The target is a PTS EIIB type-1 domain-containing protein from Arcanobacterium.

Target sequence: MAQAHEELTASSIITACGGLDNLAKVDGAISRIEISVHNIAALDIVRLRAMALSLVIQHNKIQLILGAQAQPLLQELALIVNTEPDD

Starting antibody Fv, numbered sequentially along each chain: VH: EVQLVESGGGLVQPKGSLKLSCATSGFTSRTRITHWVRQAPGKDLEWVARIITDGDDSATYYAASVKDRITISRDDSQSMLYLEMNSLRSEDTAMYYCVRQIIRRSGGNSYFWGQGTTLTVSS VL: EIQMTQTTSSLSASLGDRVTISCRASQDIDDDLNWYQQQPDGAVKLLIYYSDNLQSGVPSRFSGSGSGTDYSLTITNLEQEDIATYFCQQQYNLPLTFGGGTKLEIK

This is the structural model for those sequences.
């Protein structure tokens, strides 16, 4: 697999998705994180593709295929999205 | 209050270069999304480029029509964004706007436009 | 790239009238459509976002409707200040694209 990976953190995912206020919903499964955004024009698609094994975009929903890292990051993202105030 | 002021427009010869400026103020969010949009005389609005900034990180995206001829840069100490344009053509003659996009967590989506600055590429 | 079409390039109406400006997308854009007002001097402001949401500070006589590929801006009780060009714009995909505009004149 010749796919480049950028540093994978909850913070970098949020930034690549256009900022916390652009995140409408975070969900996932065993090996992926699914993010719904308010506006897809704010996505950094190049950066998102570099973070993940694979990236799927369907309109305002993106899926980051992350393997084993998916669950810990999903838990962290869900906590941030549910508890951070709208600045 | 969100404010954007463009400057640096003027008359330039074909194949010349020009640097447009966008002074920004009134932004509080860490992630900042700014677009450049232009309108040639009597023509449609055309999206040109977008920059997302977050601290020291930035990401740019350019319309195919201007790719490889333009660069967005920034000076955070002066709250400035720049659009550097090279190899200018007559079809680059337009009013240029910088436009701040603010996405609210509730789903709100606002665009704040500057007043524009005019670039004329003479023949 | 998504093409946005406003088939009516100009409209003429009287003060107090109700007008509707149409916009069609070349594909389903799932309500990711904005409406802008451009004054004769070039100043632009957002009126409606996500098809039918009124931007703060915009008079309630402006409203948006539609879905899928077909969208409309409705202005009621026309006032002199409504002399402007009205553009739709999709934000469903990059590049962002605008309709050709509808110039409103009041007699």
């Amino acid at each position: 697999m010749a796919q480049a990976h950028e540093e994978l953190t909850a913070s970098s995912i949020i930034t690549a998705c256009g900022g916390l206020d652009n995140l409408a919903k975070v969900d996932g499964a065993i090996s992926r994180i699914e993010i719904s955004v308010h506006n897809i024009a704010a996505l950094d698609i190049v950066r998102l593709r570099a973070m993940a094994l694979s990236l799927v975009i369907q309109h305002n929903k993106i899926q980051l295929i992350l393997g084993a890292q998916a669950q810990p990051l999903l838990q962290e993202l869900a906590l941030i999205v549910n508890t951070e105030p709208d600045d | 209050e969100v404010q954007l002021v463009e400057s640096g427009g003027g008359l330039v010869q074909p194949k010349g270069s020009l640097k447009l400026s966008c002074a920004t103020s009134g932004f509080t969010s860490r992630t900042r999304i700014t677009h450049w949009v232009r309108q040639a005389p009597g023509k449609d609005l055309e999206w040109v480029a977008r920059i997302i900034t977050d601290g020291d990180d930035s990401a740019t995206y350019y319309a195919a029509s201007v790719k490889d001829r333009i660069t967005i840069s920034r000076d955070d100490s002066q709250s400035m964004l720049y659009l550097e344009m090279n190899s200018l053509r007559s079809e680059d003659t337009a009013m240029y706007y910088c436009v701040r996009q603010i996405i609210r967590r509730s789903g709100g989506n606002s665009y704040f436009w500057g007043q524009g600055t005019t670039l004329t590429v003479s023949s | 790239e998504i093409q946005m079409t406003q088939t009516t390039s100009s409209l003429s109406a009287s003060l107090g009238d109700r007008v509707t400006i149409s916009c069609r997308a070349s594909q389903d854009i799932d309500d990711d459509l904005n409406w802008y007002q451009q004054q004769p001097d070039g100043a632009v402001k957002l009126l409606i976002y996500y098809s039918d949401n009124l931007q703060s500070g915009v008079p309630s006589r402006f409203s948006g409707s539609g879905s899928g590929t077909d969208y409309s801006l409705t202005i009621t009780n026309l006032e002199q200040e409504d002399i402007a060009t009205y553009f739709c714009q999709q934000q469903y995909n990059l590049p962002l694209t605008f309709g050709g505009g509808t110039k409103l004149e009041i007699k």

All structures and binding changes described here are a model's predictions, not experimental observations.

The first design makes the edit VH R50G in CDR-H2, where Arg50 hydrogen-bonds to the backbone of target Ala41. It is predicted to bind worse than the starting antibody, which remains the current lead. The model cannot place the variant reliably, plausibly because glycine has no side chain to reach that backbone.

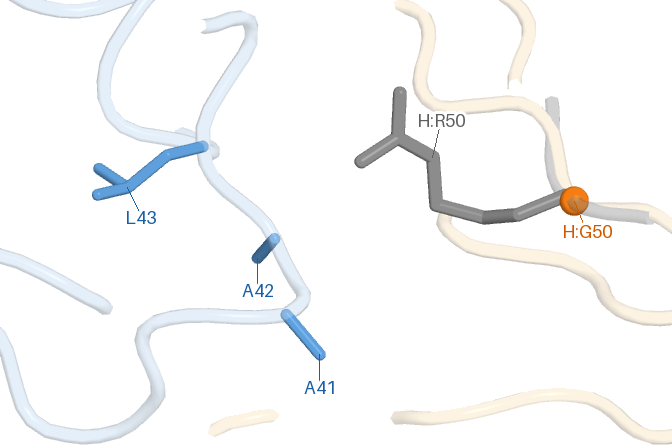
VH R50G near target Ala41, Ala42 and Leu43, with the old residue in gray, the new one in orange and the target in blue. Each close-up shows one of several predicted models, with close polar atoms joined by dashes; the text counts only contacts that most of the models share.

VH R50I swaps the same arginine, and its bond to target Ala41, for a branched hydrocarbon. The calculation disfavors this design and gives no dependable binding geometry. Isoleucine has bulk but no side-chain hydrogen-bond donor, so arginine's reach and polarity seem to matter.

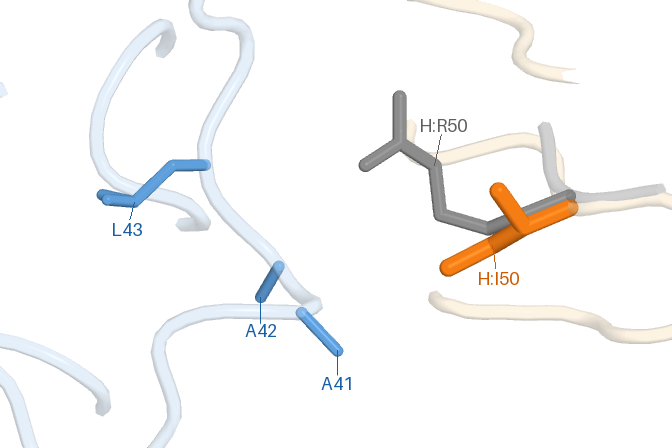
VH R50I beside target Ala41, Ala42 and Leu43.

VH D54Y changes a CDR-H2 aspartate that only grazes target Thr15. The design is predicted to bind more tightly and becomes the current lead. Tyr54 lies against Ser11, Ile14 and Thr15 on a target helix, and VL Gln91 gains a backbone hydrogen bond to target Asn39. A broad aromatic ring probably covers this uncharged patch better than a short carboxylate can.

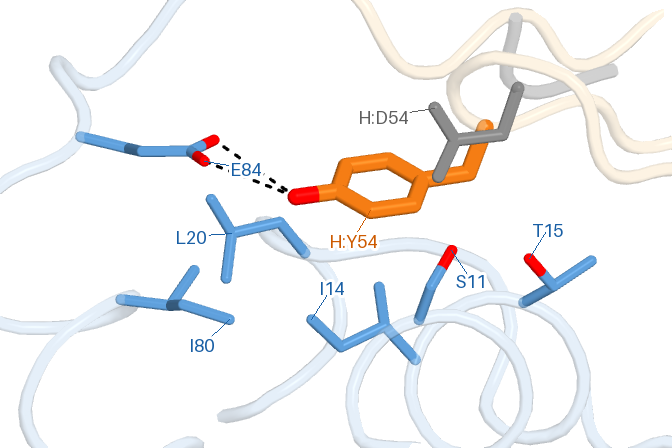
VH D54Y with target Ser11, Ile14, Thr15 and Leu20.

In CDR-L3, VL L96W replaces a leucine in faint contact with target Ala41. Binding is predicted to be much weaker, so the leucine stays. No trustworthy complex emerges, though one possibility is that tryptophan is too large for the space.

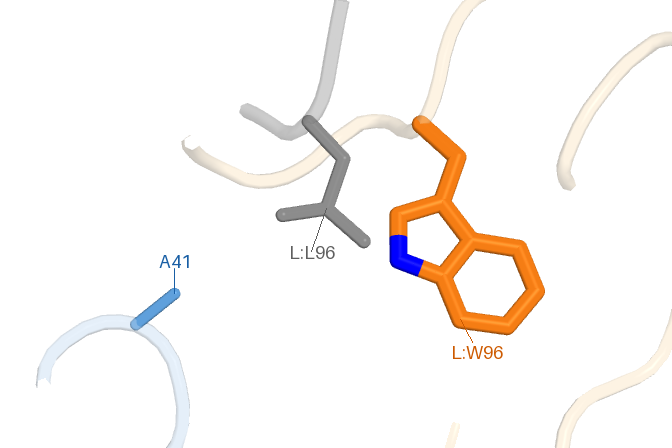
VL L96W next to target Ala41.

VH D57F alters a CDR-H2 aspartate that rests against target Thr15, hydrogen-bonds to it and forms a salt bridge with target Arg47. The calculation strongly disfavors the design, and its placement is uncertain. Phenylalanine can supply neither the charge nor the hydrogen bond, which likely explains the loss.

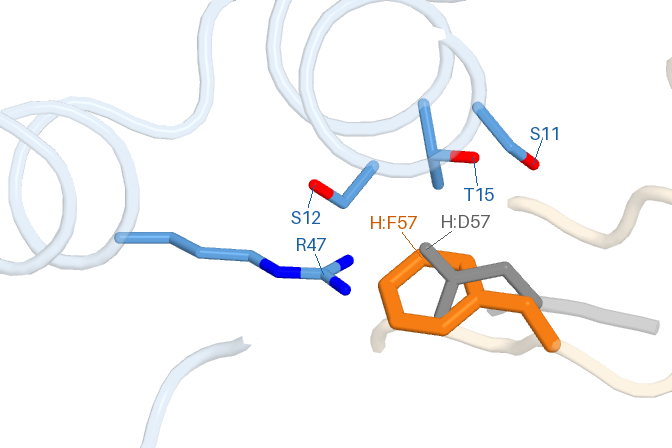
VH D57F near target Thr15 and Arg47.

Next comes VH S106I, at a CDR-H3 serine that brushes target His38 and Asp86. This design is predicted to bind worse than the current lead. Ile106 keeps only the light touch on Asp86. Elsewhere, VH Ser58 gains a backbone hydrogen bond to target Arg47, while VH Tyr54 loses its packing against target Thr15. A greasy side chain may have little to offer beside an acidic residue.

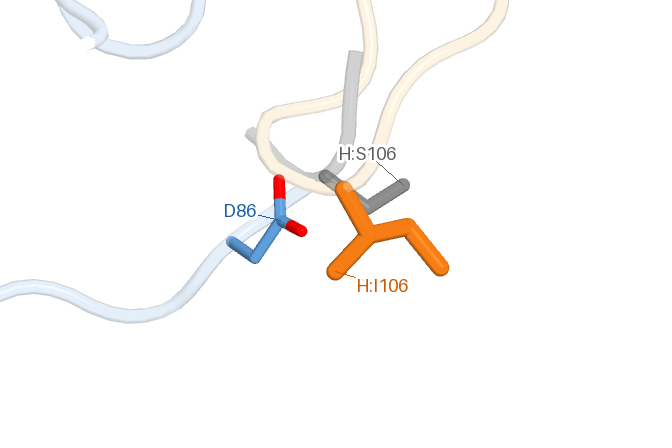
VH S106I beside target Asp86.

The following design combines VH I52V with VL D32Y+N93L. Beforehand, VH Ile52 sits against target Gly18 and Ala42, VL Asp32 has no consistent partner, and VL Asn93 just reaches target Ala41. The combination is favored by the calculation, and all three edits enter the current lead.

VL Tyr32, in CDR-L1, now hydrogen-bonds to the backbone of target His38 and leans on Asn39 and Ile40. VH Val52 keeps the Gly18 contact, and VL Leu93 remains marginal. In VH, Arg50 adds a bond to the backbone of target Ala42, Tyr54 reaches target Leu20, and the Ser58 backbone bonds to target Arg47. VL Gln91 loses its backbone bond to target Asn39. The new tyrosine is an appealing explanation, but its share cannot be separated from the other edits.

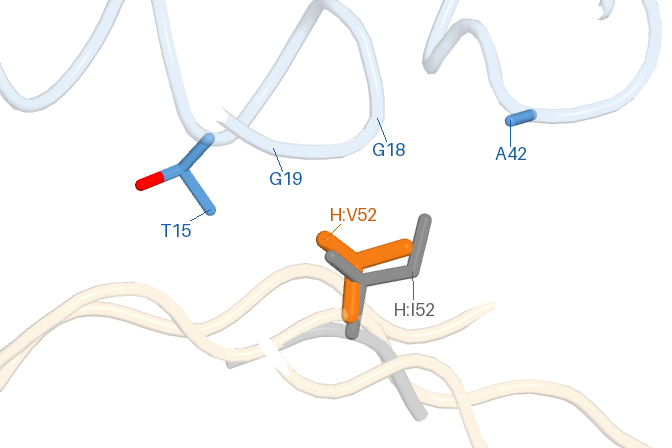
VH I52V with target Thr15, Gly18, Gly19 and Ala42.

VL Q91N shortens a CDR-L3 glutamine that now only skims target Asn39 and Ala41. The design is predicted to bind better and takes over as the current lead. Asn91 makes a backbone hydrogen bond to target Asn39, and neighboring VL Tyr92 gains a backbone-to-backbone bond with target Ala41. Since both involve the antibody's main chain, the shorter amide probably helps by letting the loop settle against the target.

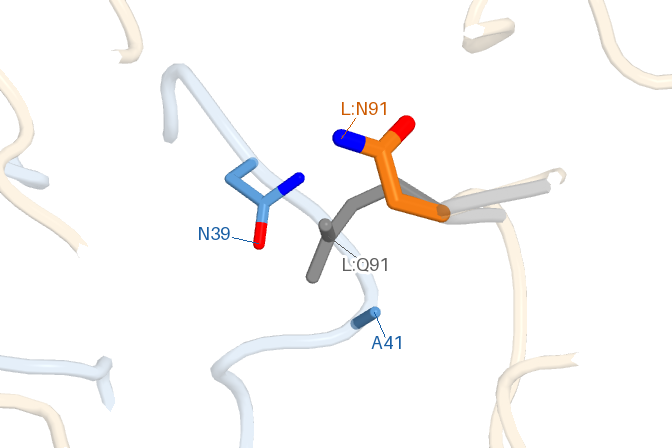
VL Q91N near target Asn39 and Ala41.

VH S58T adds a methyl group to a serine whose backbone hydrogen-bonds to target Arg47. The result is predicted to bind more weakly, and serine is retained. Threonine makes the same bond, so the contacts do not explain the difference.

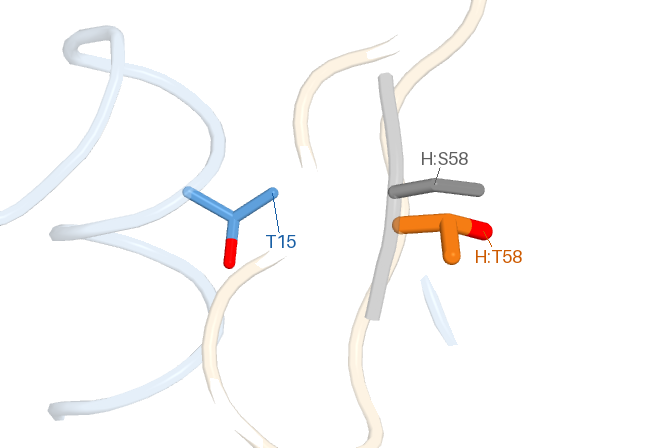
VH S58T with target Thr15.

Another design joins VH V52N+Y54W to VL L96M. In the current lead, VH Val52 contacts target Gly18, VH Tyr54 covers target Ser11, Ile14 and Thr15, and VL Leu96 grazes target Ala41. It is predicted to bind far worse, with no reliable structure to inspect. A polar residue at VH 52, a larger ring at VH 54 or a different shape at VL 96 could each contribute.

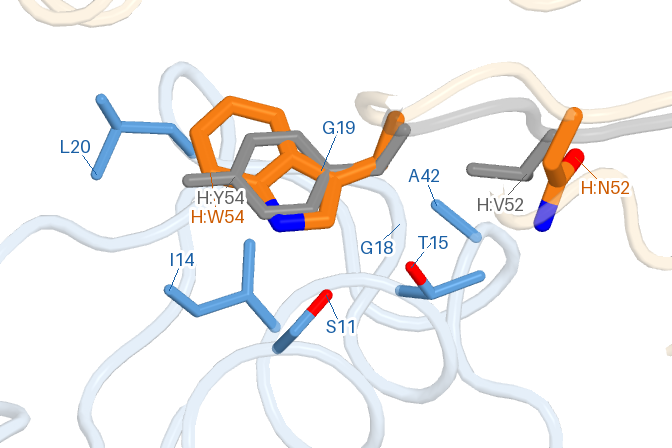
VH V52N+Y54W near target Ser11, Ile14, Thr15 and Gly18.

VH Y54H changes only the tyrosine lying across target Ser11, Ile14 and Thr15. The design is disfavored by the calculation. Histidine keeps just the Thr15 contact, suggesting that its smaller, more polar ring covers too little of the helix.

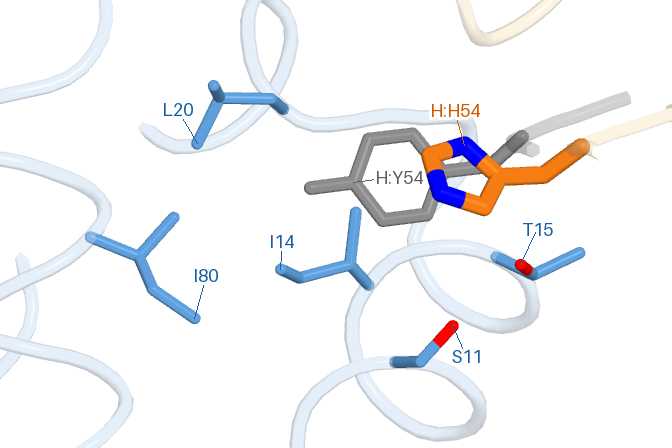
VH Y54H beside target Ser11, Ile14 and Thr15.

VH G107K puts lysine in place of a CDR-H3 glycine that lightly touches target His38. This variant is predicted to bind much more weakly, and the model finds no convincing arrangement for it. The loop may need glycine's flexibility, or may lack room for a long, charged side chain.

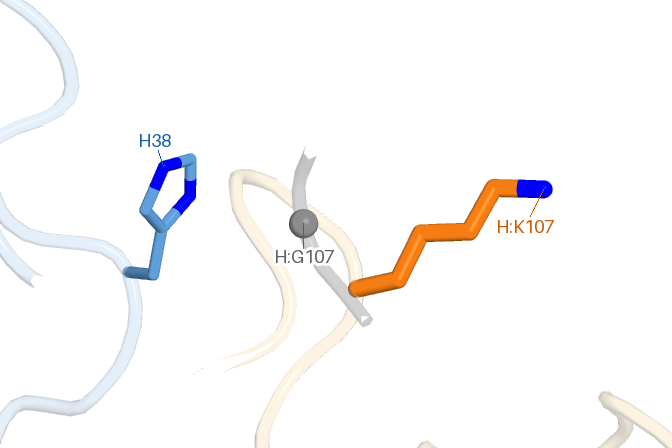
VH G107K next to target His38.

VH R50N+V52N is paired with VL L94F. Here VH Arg50 starts out bonded to the backbone of target Ala41 and Ala42, VH Val52 meets target Gly18, and VL Leu94 rests on target Ala41. The calculation strongly disfavors the trio and leaves its contacts unresolved. Asparagine is probably too short to stand in for arginine, in keeping with the earlier Arg50 edits, though the other changes may also hurt.

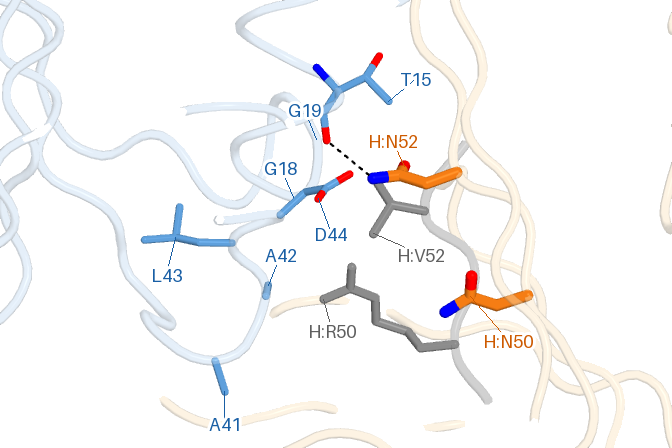
VH R50N+V52N with target Gly18, Ala41 and Ala42.

The next combination is VH V52H+R104H with VL N91Q. VH Val52 lies against target Gly18, VH Arg104 is loosely near target Asp21, His38 and Asp87, and VL Asn91 has its backbone bond to target Asn39. The design is predicted to bind far worse and cannot be positioned with confidence. It undoes the favored VL Q91N, enlarges VH 52 and removes a positive charge near acidic residues, any of which might be costly.

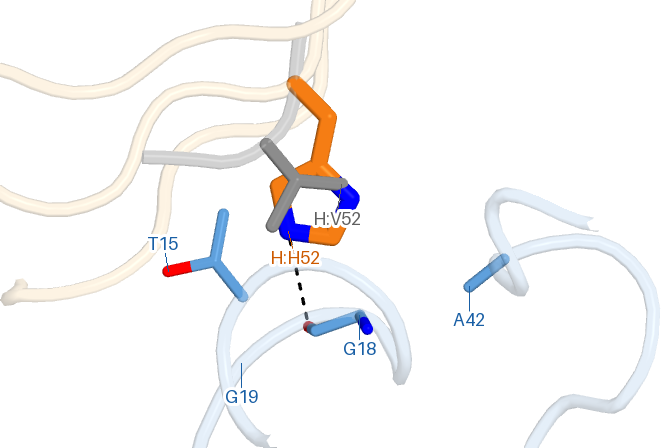
VH V52H near target Gly18, Gly19 and Ala42.

VH D57T+S106G comes together with VL L96N. VH Asp57 engages target Thr15 and Arg47, VH Ser106 now has no stable contact, and VL Leu96 brushes target Ala41. Predicted binding is much weaker, with no credible bound geometry, and the current lead stands. Losing the salt bridge is a reasonable suspect, as with VH D57F, but this design does not isolate it.

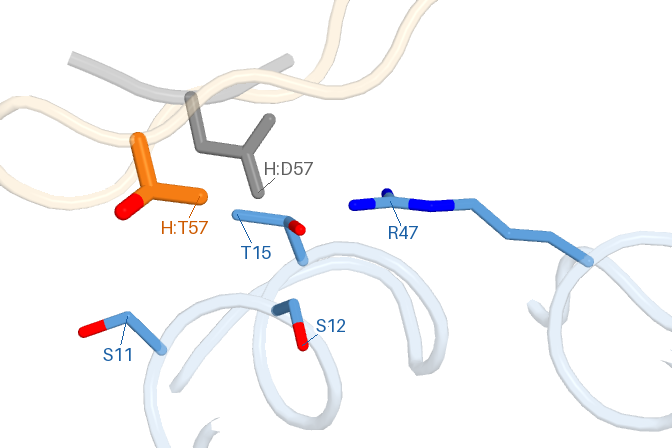
VH D57T beside target Thr15 and Arg47.

In VH G55L+Y111F with VL L94P, neither original VH residue touches the target consistently, while VL Leu94 sits against target Ala41. The design is predicted to bind more tightly, and all three edits pass into the current lead. VL Pro94 keeps the Ala41 contact, VH Leu55 just reaches target Ser11, and VH Phe111 has no steady partner. VH Arg50 loses its bond to the backbone of target Ala42. These contacts do not account for the gain; proline might stiffen CDR-L3, but no single edit can be credited.

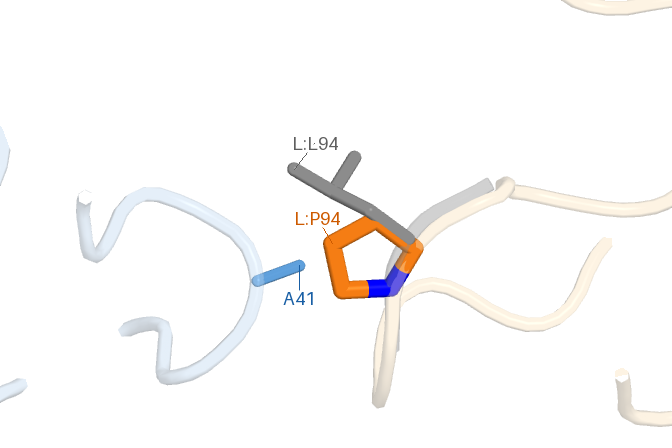
VL L94P next to target Ala41.

VH R50P replaces the arginine that bonds to the backbone of target Ala41 and presses against Ala42. The design is strongly disfavored by the calculation, which yields no reliable complex. Proline cannot donate that hydrogen bond and may also distort the antibody's backbone.

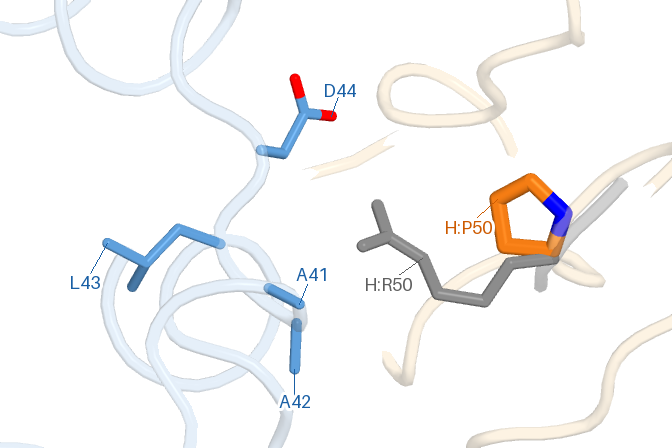
VH R50P with target Ala41, Ala42, Leu43 and Asp44.

The best design overall carries VH I52V+D54Y+G55L+Y111F and VL D32Y+Q91N+N93L+L94P. It is predicted to bind far better than the starting antibody, with moderate confidence in the modelled interface.

Its sequence: VH: EVQLVESGGGLVQPKGSLKLSCATSGFTSRTRITHWVRQAPGKDLEWVARIVTYLDDSATYYAASVKDRITISRDDSQSMLYLEMNSLRSEDTAMYYCVRQIIRRSGGNSFFWGQGTTLTVSS VL: EIQMTQTTSSLSASLGDRVTISCRASQDIDDYLNWYQQQPDGAVKLLIYYSDNLQSGVPSRFSGSGSGTDYSLTITNLEQEDIATYFCQQNYLPPLTFGGGTKLEIK

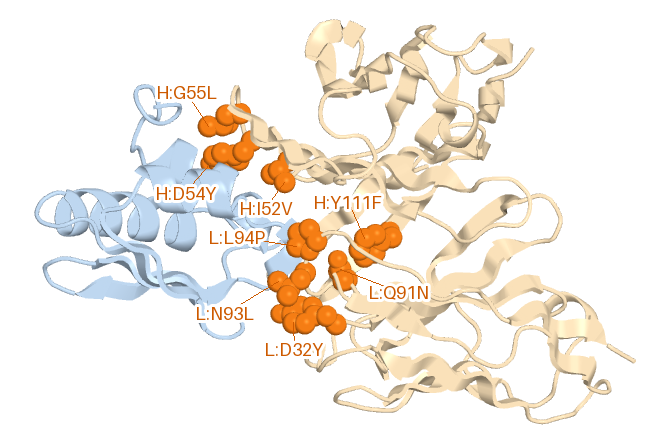
The whole final complex, with the target in pale blue, the antibody in pale orange and the side chains that differ from the start as orange spheres.

The predictions favor a binder that hydrogen-bonds along the target's His38 to Ala42 stretch, especially to its backbone. That means a long donor, arginine, at VH 50 and a short amide, asparagine, at VL 91. In the best design, VL Tyr32, the VL Tyr92 backbone and VH Gln101 add further bonds, while VL Pro94 supplies a compact nonpolar contact.

Along the target helix bearing Ser11, Ile14 and Thr15, the predictions favor tyrosine at VH 54 over aspartate or histidine. They also favor aspartate at VH 57, which links target Thr15 and Arg47. A small hydrophobic residue at VH 52 fits against target Gly18. Arginines at VH 30, 104 and 105 meet the target's acidic Asp21, Glu84 and Asp87, although none was edited alone.

The changes to avoid, on these predictions, are replacing VH Arg50 or Asp57 and adding bulk at VL Leu96 or VH Ser58, Ser106 or Gly107. Even a residue that makes little contact with the target may tolerate substitution poorly.